# Reshaping a helical minibinder against a response regulator

The binder covered a mixed surface on its target, a response regulator from Actinomycetota: a hydrophobic helix face edged with charges, a neighbouring ridge, and a largely nonpolar patch formed by loops and another helix. Every structure and binding outcome here was computed rather than measured.

Target sequence: MHASSELPRIVVVDDDRTIRDVVSLTLRSSGQIDVVGLAADGTEAMRVVDTEQPDVVLLDLMLGAERGTDLIPQLLRSAPRTMIAMMTSVPAELEELNSLRAGAFVYYEKTMLSALARFIADDLSLFQRALGGEDVVAPSSLRRRAEPTS

Starting binder, 79 residues: RRYREELTEEFMKRFLSAMRELFELLLEIVEELMEEEEDDDDDDEEEREELRELRERVERRKEEYEEEFREFMEEYLRR

On the binder's first helix, Phe11 and Phe15 covered the patch around target Met62 and Val90, while Leu22 and Leu25 met the ridge at target Lys110 and Thr111. Binder Leu26 lay against target Ile19 and Val22. From the second helix, Arg57 and Arg61 formed salt bridges with target Asp21 and Asp16. Each round's swaps were made on the template, the best design so far.

## 1. Phe11Leu + Phe23Asn

In brief, the prediction for Phe11Leu + Phe23Asn was far worse. Leucine kept target Leu94 but no longer reached Met62 or Val90, and polar asparagine let go of target Ile19. Lost hydrophobic cover at either site could have contributed.

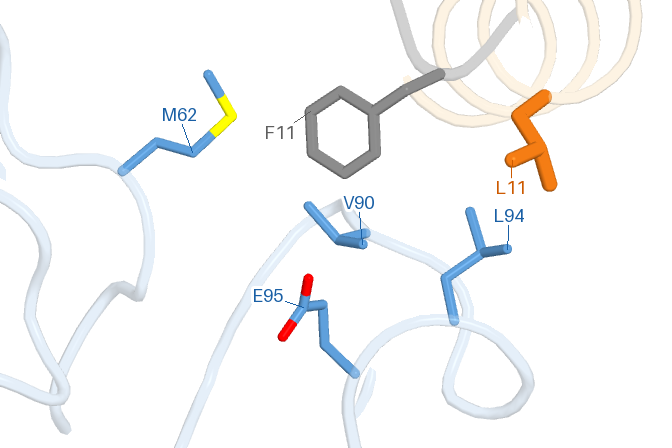
Phe11Leu, with the old side chain gray, the new one orange, and target Met62, Val90 and Leu94 blue. The close-ups each come from a single predicted structure, whose polar contacts are dashed; the description keeps to bonds found in a majority of the models.

## 2. Phe11Leu + Phe15Val

The Phe11Leu + Phe15Val variant's modelled grip was looser than the template's. Leucine again held only target Leu94. Valine grazed target Ser89, where phenylalanine had covered Met62, Ser89 and Val90. The smaller side chains apparently could not span this patch.

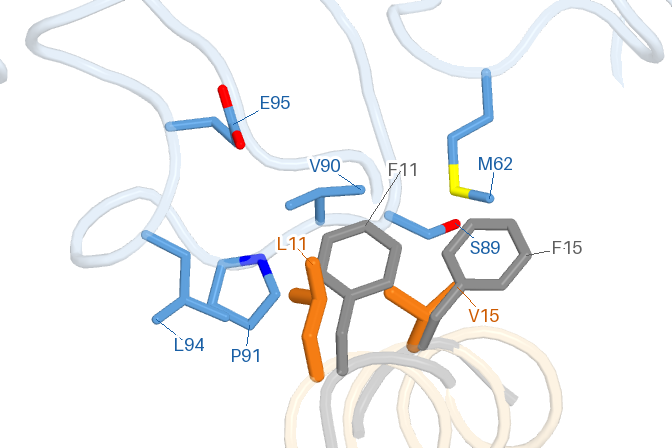
Phe11Leu + Phe15Val beside target Met62, Ser89, Val90 and Leu94.

## 3. Phe11Met + Leu22Met + Leu25Phe

The computed annotation for these swaps was strongly affinity-reducing. The binder shifted: position 11 left its nonpolar patch for target Glu93, position 22 traded target Ile19 for Leu113, and position 25 moved from target Thr111 to Ser114. Binder Phe15 also lost target Met62, and the new contacts seemingly did not compensate.

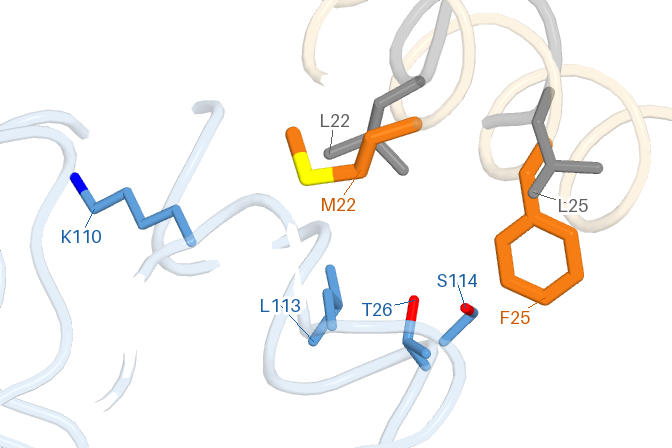
Leu22Met + Leu25Phe near target Lys110, Leu113 and Ser114, with the old binder laid onto the new pose.

## 4. Phe11Leu + Phe15Met + Arg57Lys

Given these swaps, the model expected greatly diminished binding. It could not place the binder reliably, leaving the new contacts unknown. Both rings over target Met62 and Val90 were gone, plausibly a greater disruption than offering target Asp21 a different positive partner.

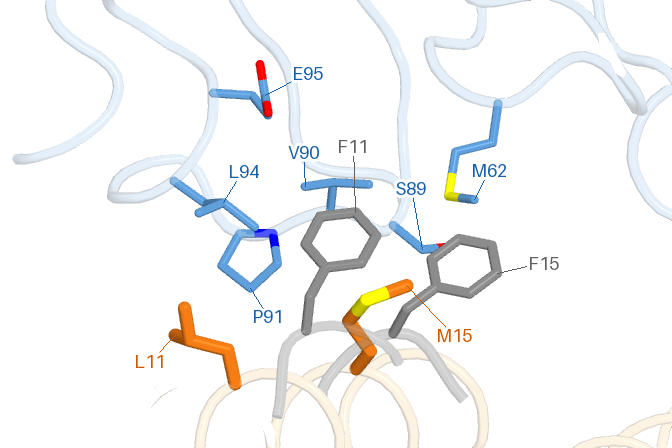
Phe11Leu + Phe15Met with target Met62, Ser89, Val90 and Leu94.

## 5. Ile29Gln + Val30Ala + Arg61Gln

This variant was predicted to bind far less tightly than the template. No dependable pose emerged. The swaps took hydrophobic bulk from beside target Leu113 and Val22 and removed the charge paired with target Asp16, any of which might have mattered.

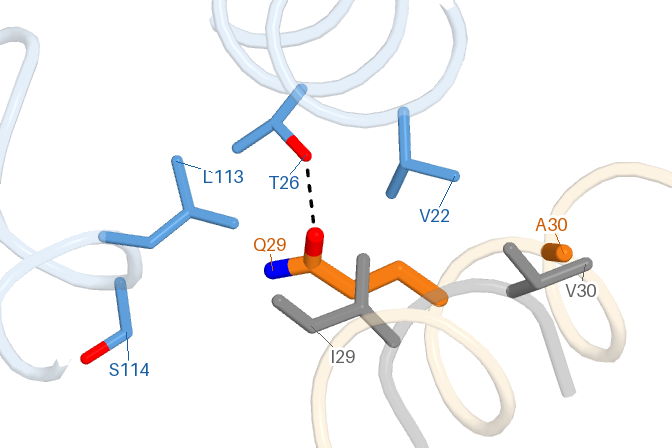
Ile29Gln + Val30Ala near target Val22, Thr26 and Leu113.

## 6. Leu22Arg + Leu25Arg + Arg61Tyr

After these swaps, the binder showed a large loss in predicted affinity, and its placement was uncertain. Arginines replaced leucines that had rested on target Ile19, Lys110 and Thr111, perhaps crowding positive charge near the lysine. Tyrosine also could not preserve the salt bridge to target Asp16.

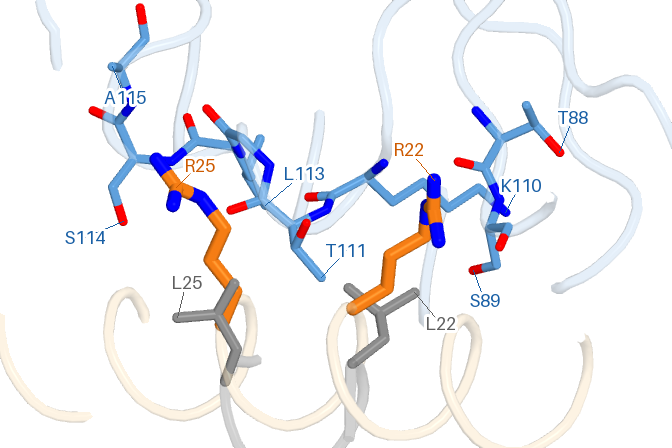
Leu22Arg + Leu25Arg laid onto the earlier pose, near target Lys110, Thr111 and Leu113.

## 7. Arg14His + Arg57Thr + Val58Ile

In a word, the forecast for this trio was worse. Salt bridges to target Glu93 and Asp21 disappeared, and the new threonine and isoleucine only brushed the helix around target Thr18. The long arginines may have been useful for reaching acids at the rim.

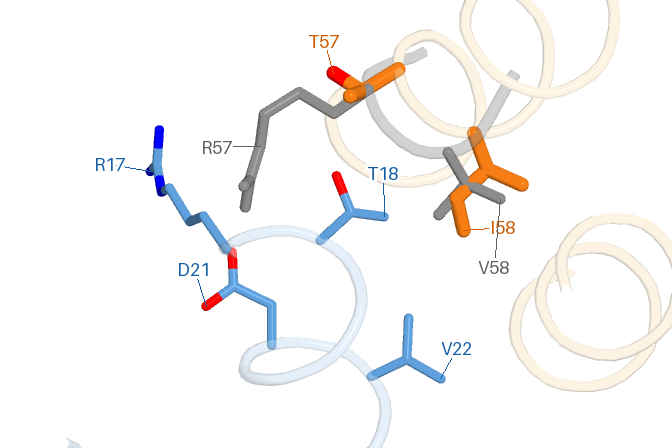
Arg57Thr + Val58Ile beside target Arg17, Thr18, Asp21 and Val22.

## 8. Arg57Glu + Val58Tyr

The Arg57Glu + Val58Tyr variant's predicted grip was far looser, with no trustworthy pose. Glutamate may have repelled the former partner, target Asp21, and tyrosine may have been too bulky for valine's place against target Thr18. The starting design remained the template.

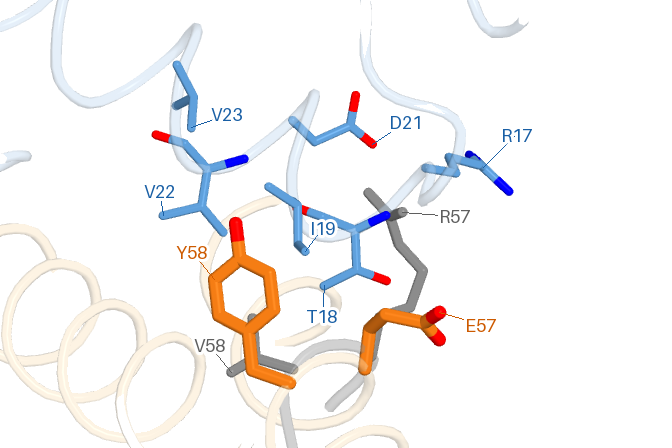
Arg57Glu + Val58Tyr laid onto the earlier pose, near target Arg17, Thr18 and Asp21.

## 9. Leu26Tyr + Glu47Arg

The model marked Leu26Tyr + Glu47Arg as affinity-enhancing. Tyrosine kept leucine's contacts with target Ile19 and Val22, reached Leu113, and hydrogen-bonded to the Lys110 backbone. A ring with a polar tip seemed well suited there. Arginine bonded to target Ser29 where glutamate had been idle, so neither swap could take sole credit. Both entered the template.

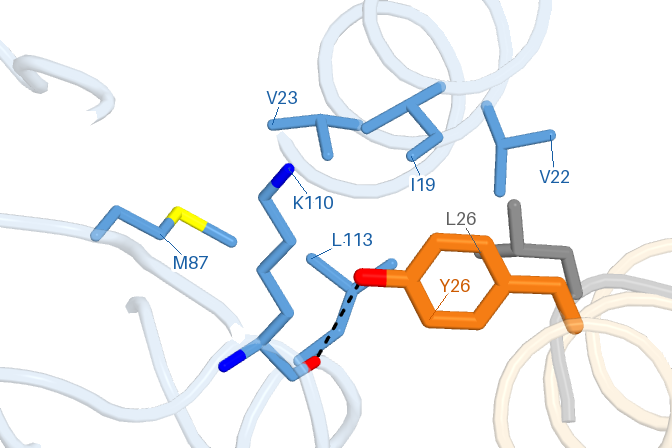
Leu26Tyr among target Ile19, Val22, Lys110 and Leu113.

## 10. Tyr3Met + Phe23Ser + Leu54Ile

With these swaps, expected binding was sharply diminished, and the complex could not be modelled confidently. Binder Tyr3 had made no stable contact, whereas Phe23 had covered target Thr18 and Ile19, and Leu54 target Asp21 and Val22. That made the latter two swaps likelier causes.

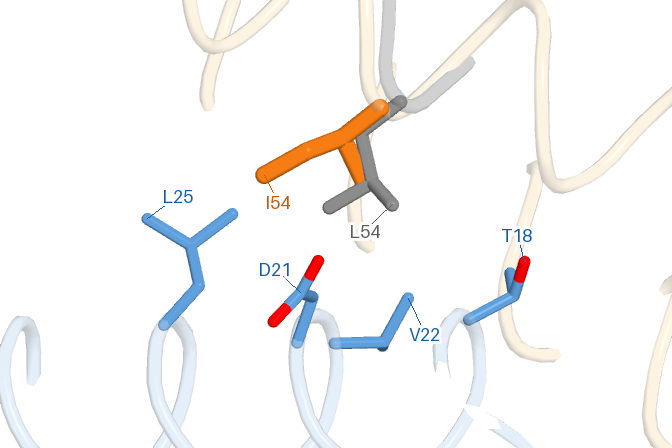
Leu54Ile beside target Thr18, Asp21, Val22 and Leu25.

## 11. Ala18Gln + Met19Glu + Leu22Val

This variant was expected to bind more tightly than the template. Where alanine had lacked a steady partner, glutamine reached target Ser89 and Thr111 and hydrogen-bonded to Glu109. Glutamate settled against target Ser89, which methionine had only skimmed, while valine kept target Lys110 but released Thr111. Polar side chains plausibly suited this hydroxyl-bearing stretch. All three were carried forward.

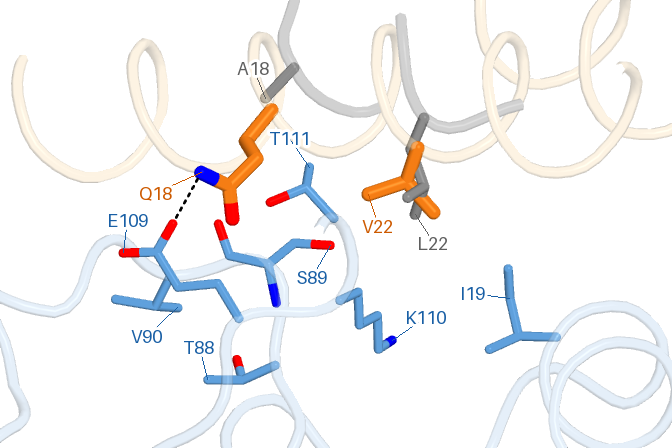
Ala18Gln + Leu22Val near target Ser89, Glu109, Lys110 and Thr111.

## 12. Phe23Ile + Tyr26Ile + Leu51Trp

After these swaps, computed affinity fell below the template's. Position 26 retained only target Ile19 and Val22, losing its backbone hydrogen bond, and position 23 came away from target Ile19. Tryptophan simply inherited leucine's contact with target Leu25, suggesting that the lost rings mattered more.

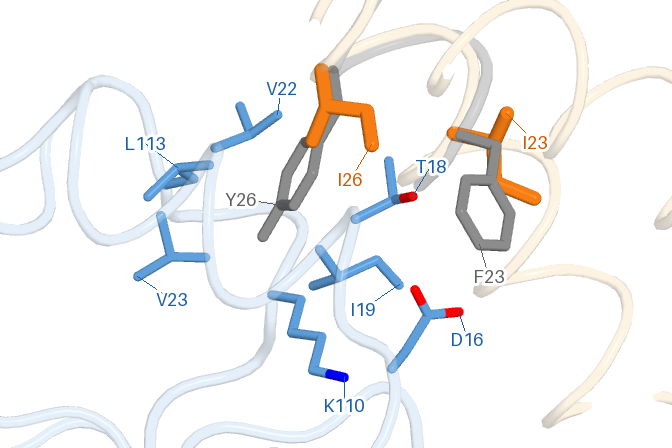
Phe23Ile + Tyr26Ile with target Ile19, Val22, Lys110 and Leu113.

## 13. Phe11Met + Val22Trp + Ile29Leu

Put in one word, the prediction for this set was worse. Tryptophan added target Ile19, Ser89 and Thr111 to valine's Lys110 contact, and leucine kept target Leu113, but the binder moved. Methionine scarcely reached the target, and binder Phe15 slid from target Met62, Ser89 and Val90 to Pro91, Glu93 and Leu94. That displacement probably outweighed the added packing.

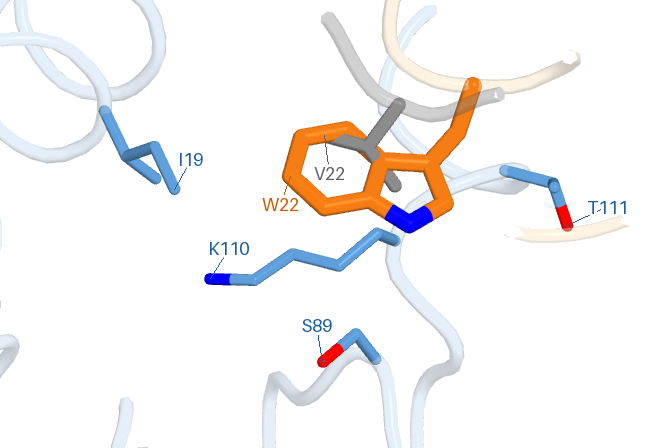
Val22Trp among target Ile19, Ser89, Lys110 and Thr111.

## 14. Phe11Leu + Glu21Gln

The Phe11Leu + Glu21Gln variant's computed hold was looser than before. Leucine kept target Leu94 but gave up Met62, Val90 and Glu95, while glutamine lost glutamate's contact with target Thr111. Leucine again looked too small, although it was never tested alone.

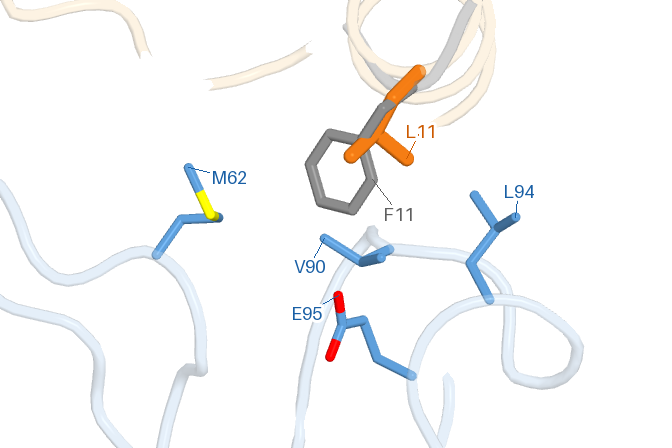
Phe11Leu beside target Met62, Val90, Leu94 and Glu95.

## 15. Phe11Tyr + Glu21Arg + Leu33Phe

This combination was annotated as affinity-enhancing in the model. Tyrosine lost target Met62 but kept a ring on Val90 and Leu94 and hydrogen-bonded to Glu95. Phenylalanine extended position 33 from target Leu25 to Thr26 and Ser29. These gains apparently outweighed position 21's fainter touch on target Thr111 and binder Arg47's lost bond to target Ser29. All three swaps joined the template.

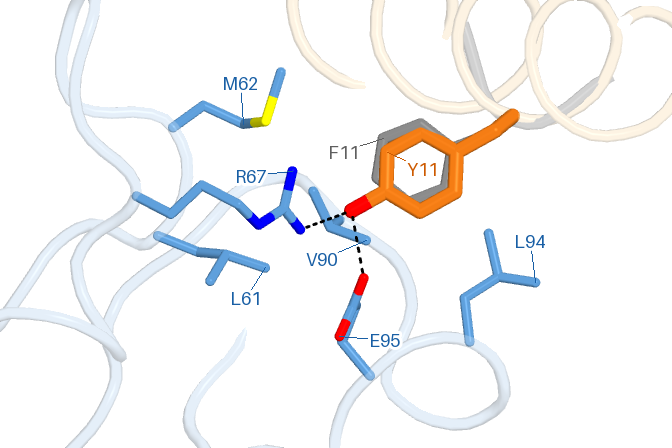
Phe11Tyr with target Met62, Val90, Leu94 and Glu95.

## 16. Phe15Gly + Val22Thr + Phe23Ile

Given these swaps, the model anticipated diminished binding. Threonine preserved the contact with target Lys110, but isoleucine barely reached target Ile19. Glycine removed the ring over target Met62 and Val90 and may have loosened the helix, where binder Tyr11 lost its bond to target Glu95.

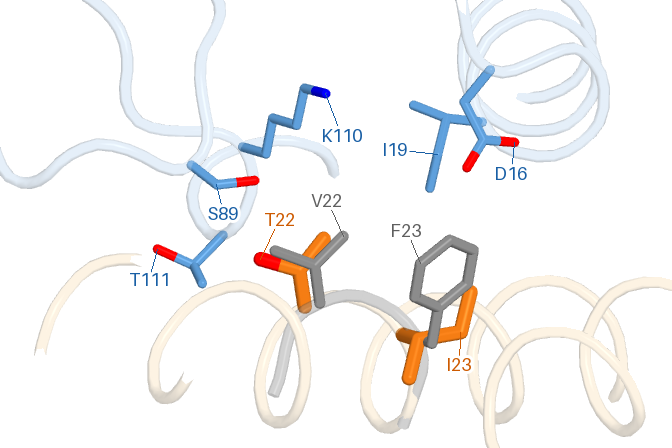
Val22Thr + Phe23Ile near target Ile19, Ser89 and Lys110.

## 17. Glu36Arg + Asp39Glu + Val58Thr

This variant was predicted to bind about as well as the template, which was retained. Binder positions 36 and 39 had no lasting target contact before or after. Threonine, similar to valine in shape, kept the packing against target Thr18.

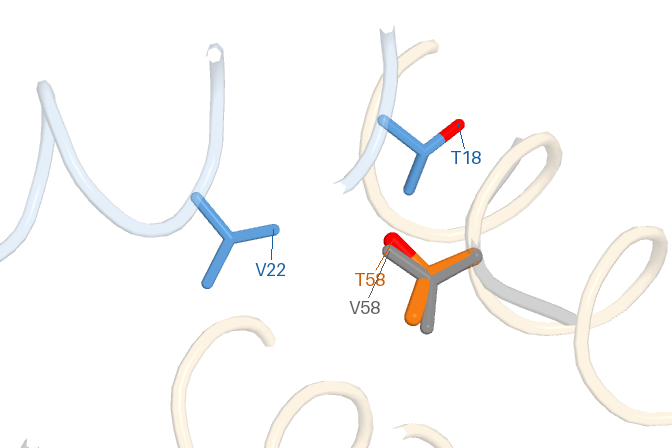
Val58Thr beside target Thr18 and Val22.

## 18. Arg14Tyr + Ile29Lys + Leu51Tyr

Following these swaps, the binder lost predicted affinity. Position 14 kept target Pro91 but forfeited the Glu93 salt bridge, and nearby binder Tyr11 lost target Glu95. Positions 29 and 51 still met target Leu113 and Leu25, respectively, so the weakened polar contacts seemed the likelier explanation.

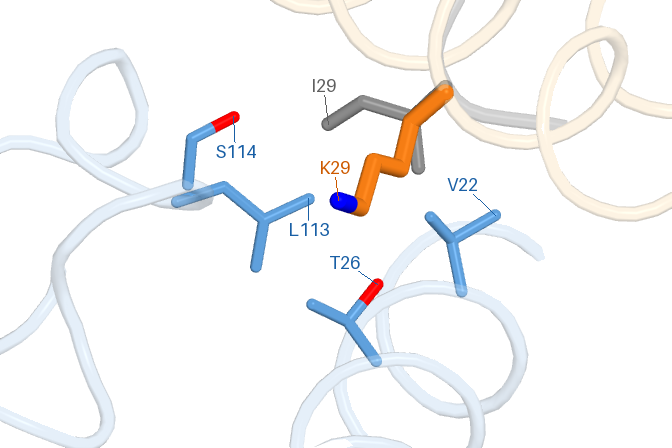
Ile29Lys near target Thr26, Leu113 and Ser114.

## 19. Phe15His + Phe33His + Leu51Arg

The model's one-word verdict on these swaps was worse. Binder His15 kept phenylalanine's partners and added a hydrogen bond to target Ser89, so its contacts did not explain the decline. Position 33 lost target Thr26 and Ser29, and arginine only grazed target Leu25, hinting that this end preferred nonpolar cover.

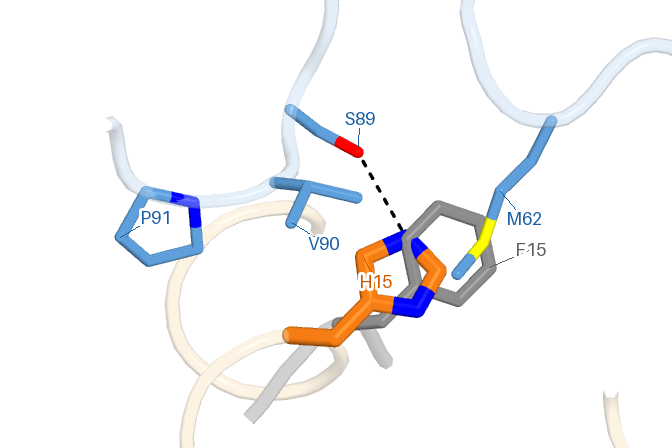
Phe15His among target Met62, Ser89, Val90 and Pro91.

## What this target wants from a binder

The best design came from round 15 and was predicted to bind far better than the start. It carried Phe11Tyr + Ala18Gln + Met19Glu + Glu21Arg + Leu22Val + Leu26Tyr + Leu33Phe + Glu47Arg.

Final sequence: RRYREELTEEYMKRFLSQERRVFELYLEIVEEFMEEEEDDDDDDEERREELRELRERVERRKEEYEEEFREFMEEYLRR

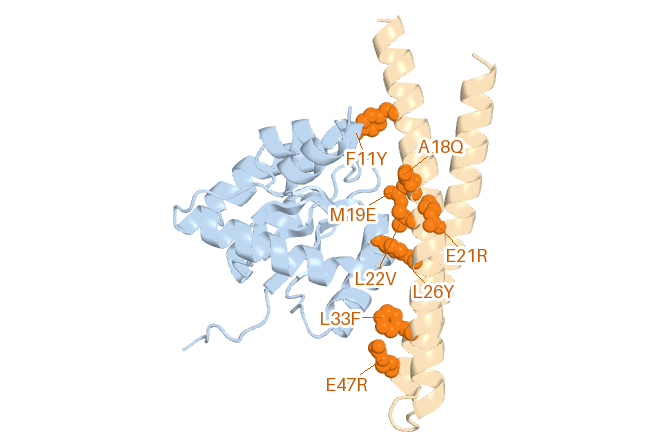
The final complex, with the target pale blue, the binder pale orange and the changed side chains as orange spheres.

In this confidently modelled interface, the predictions favored aromatic side chains along the binder's first helix. Tyrosine suited positions 11 and 26, combining packing with hydrogen bonds to target Glu95 and the Lys110 backbone. Phenylalanine suited position 15 over target Met62 and Val90, position 23 over target Ile19, and position 33 over target Leu25 and Thr26.

Between the rings, the predictions favored binder Gln18 and Glu19 beside target Ser89, together with a compact valine at position 22. At the rim, they favored arginines at 14, 57 and 61, paired with target Glu93, Asp21 and Asp16. Binder position 58 accepted valine or threonine.

Because swaps always came in groups, these individual preferences remained inferences. Taken together, the predictions argued against replacing the rings with smaller or aliphatic side chains, putting bulky residues at 22 or 58, and removing or reversing the positive charges that faced the target's acids.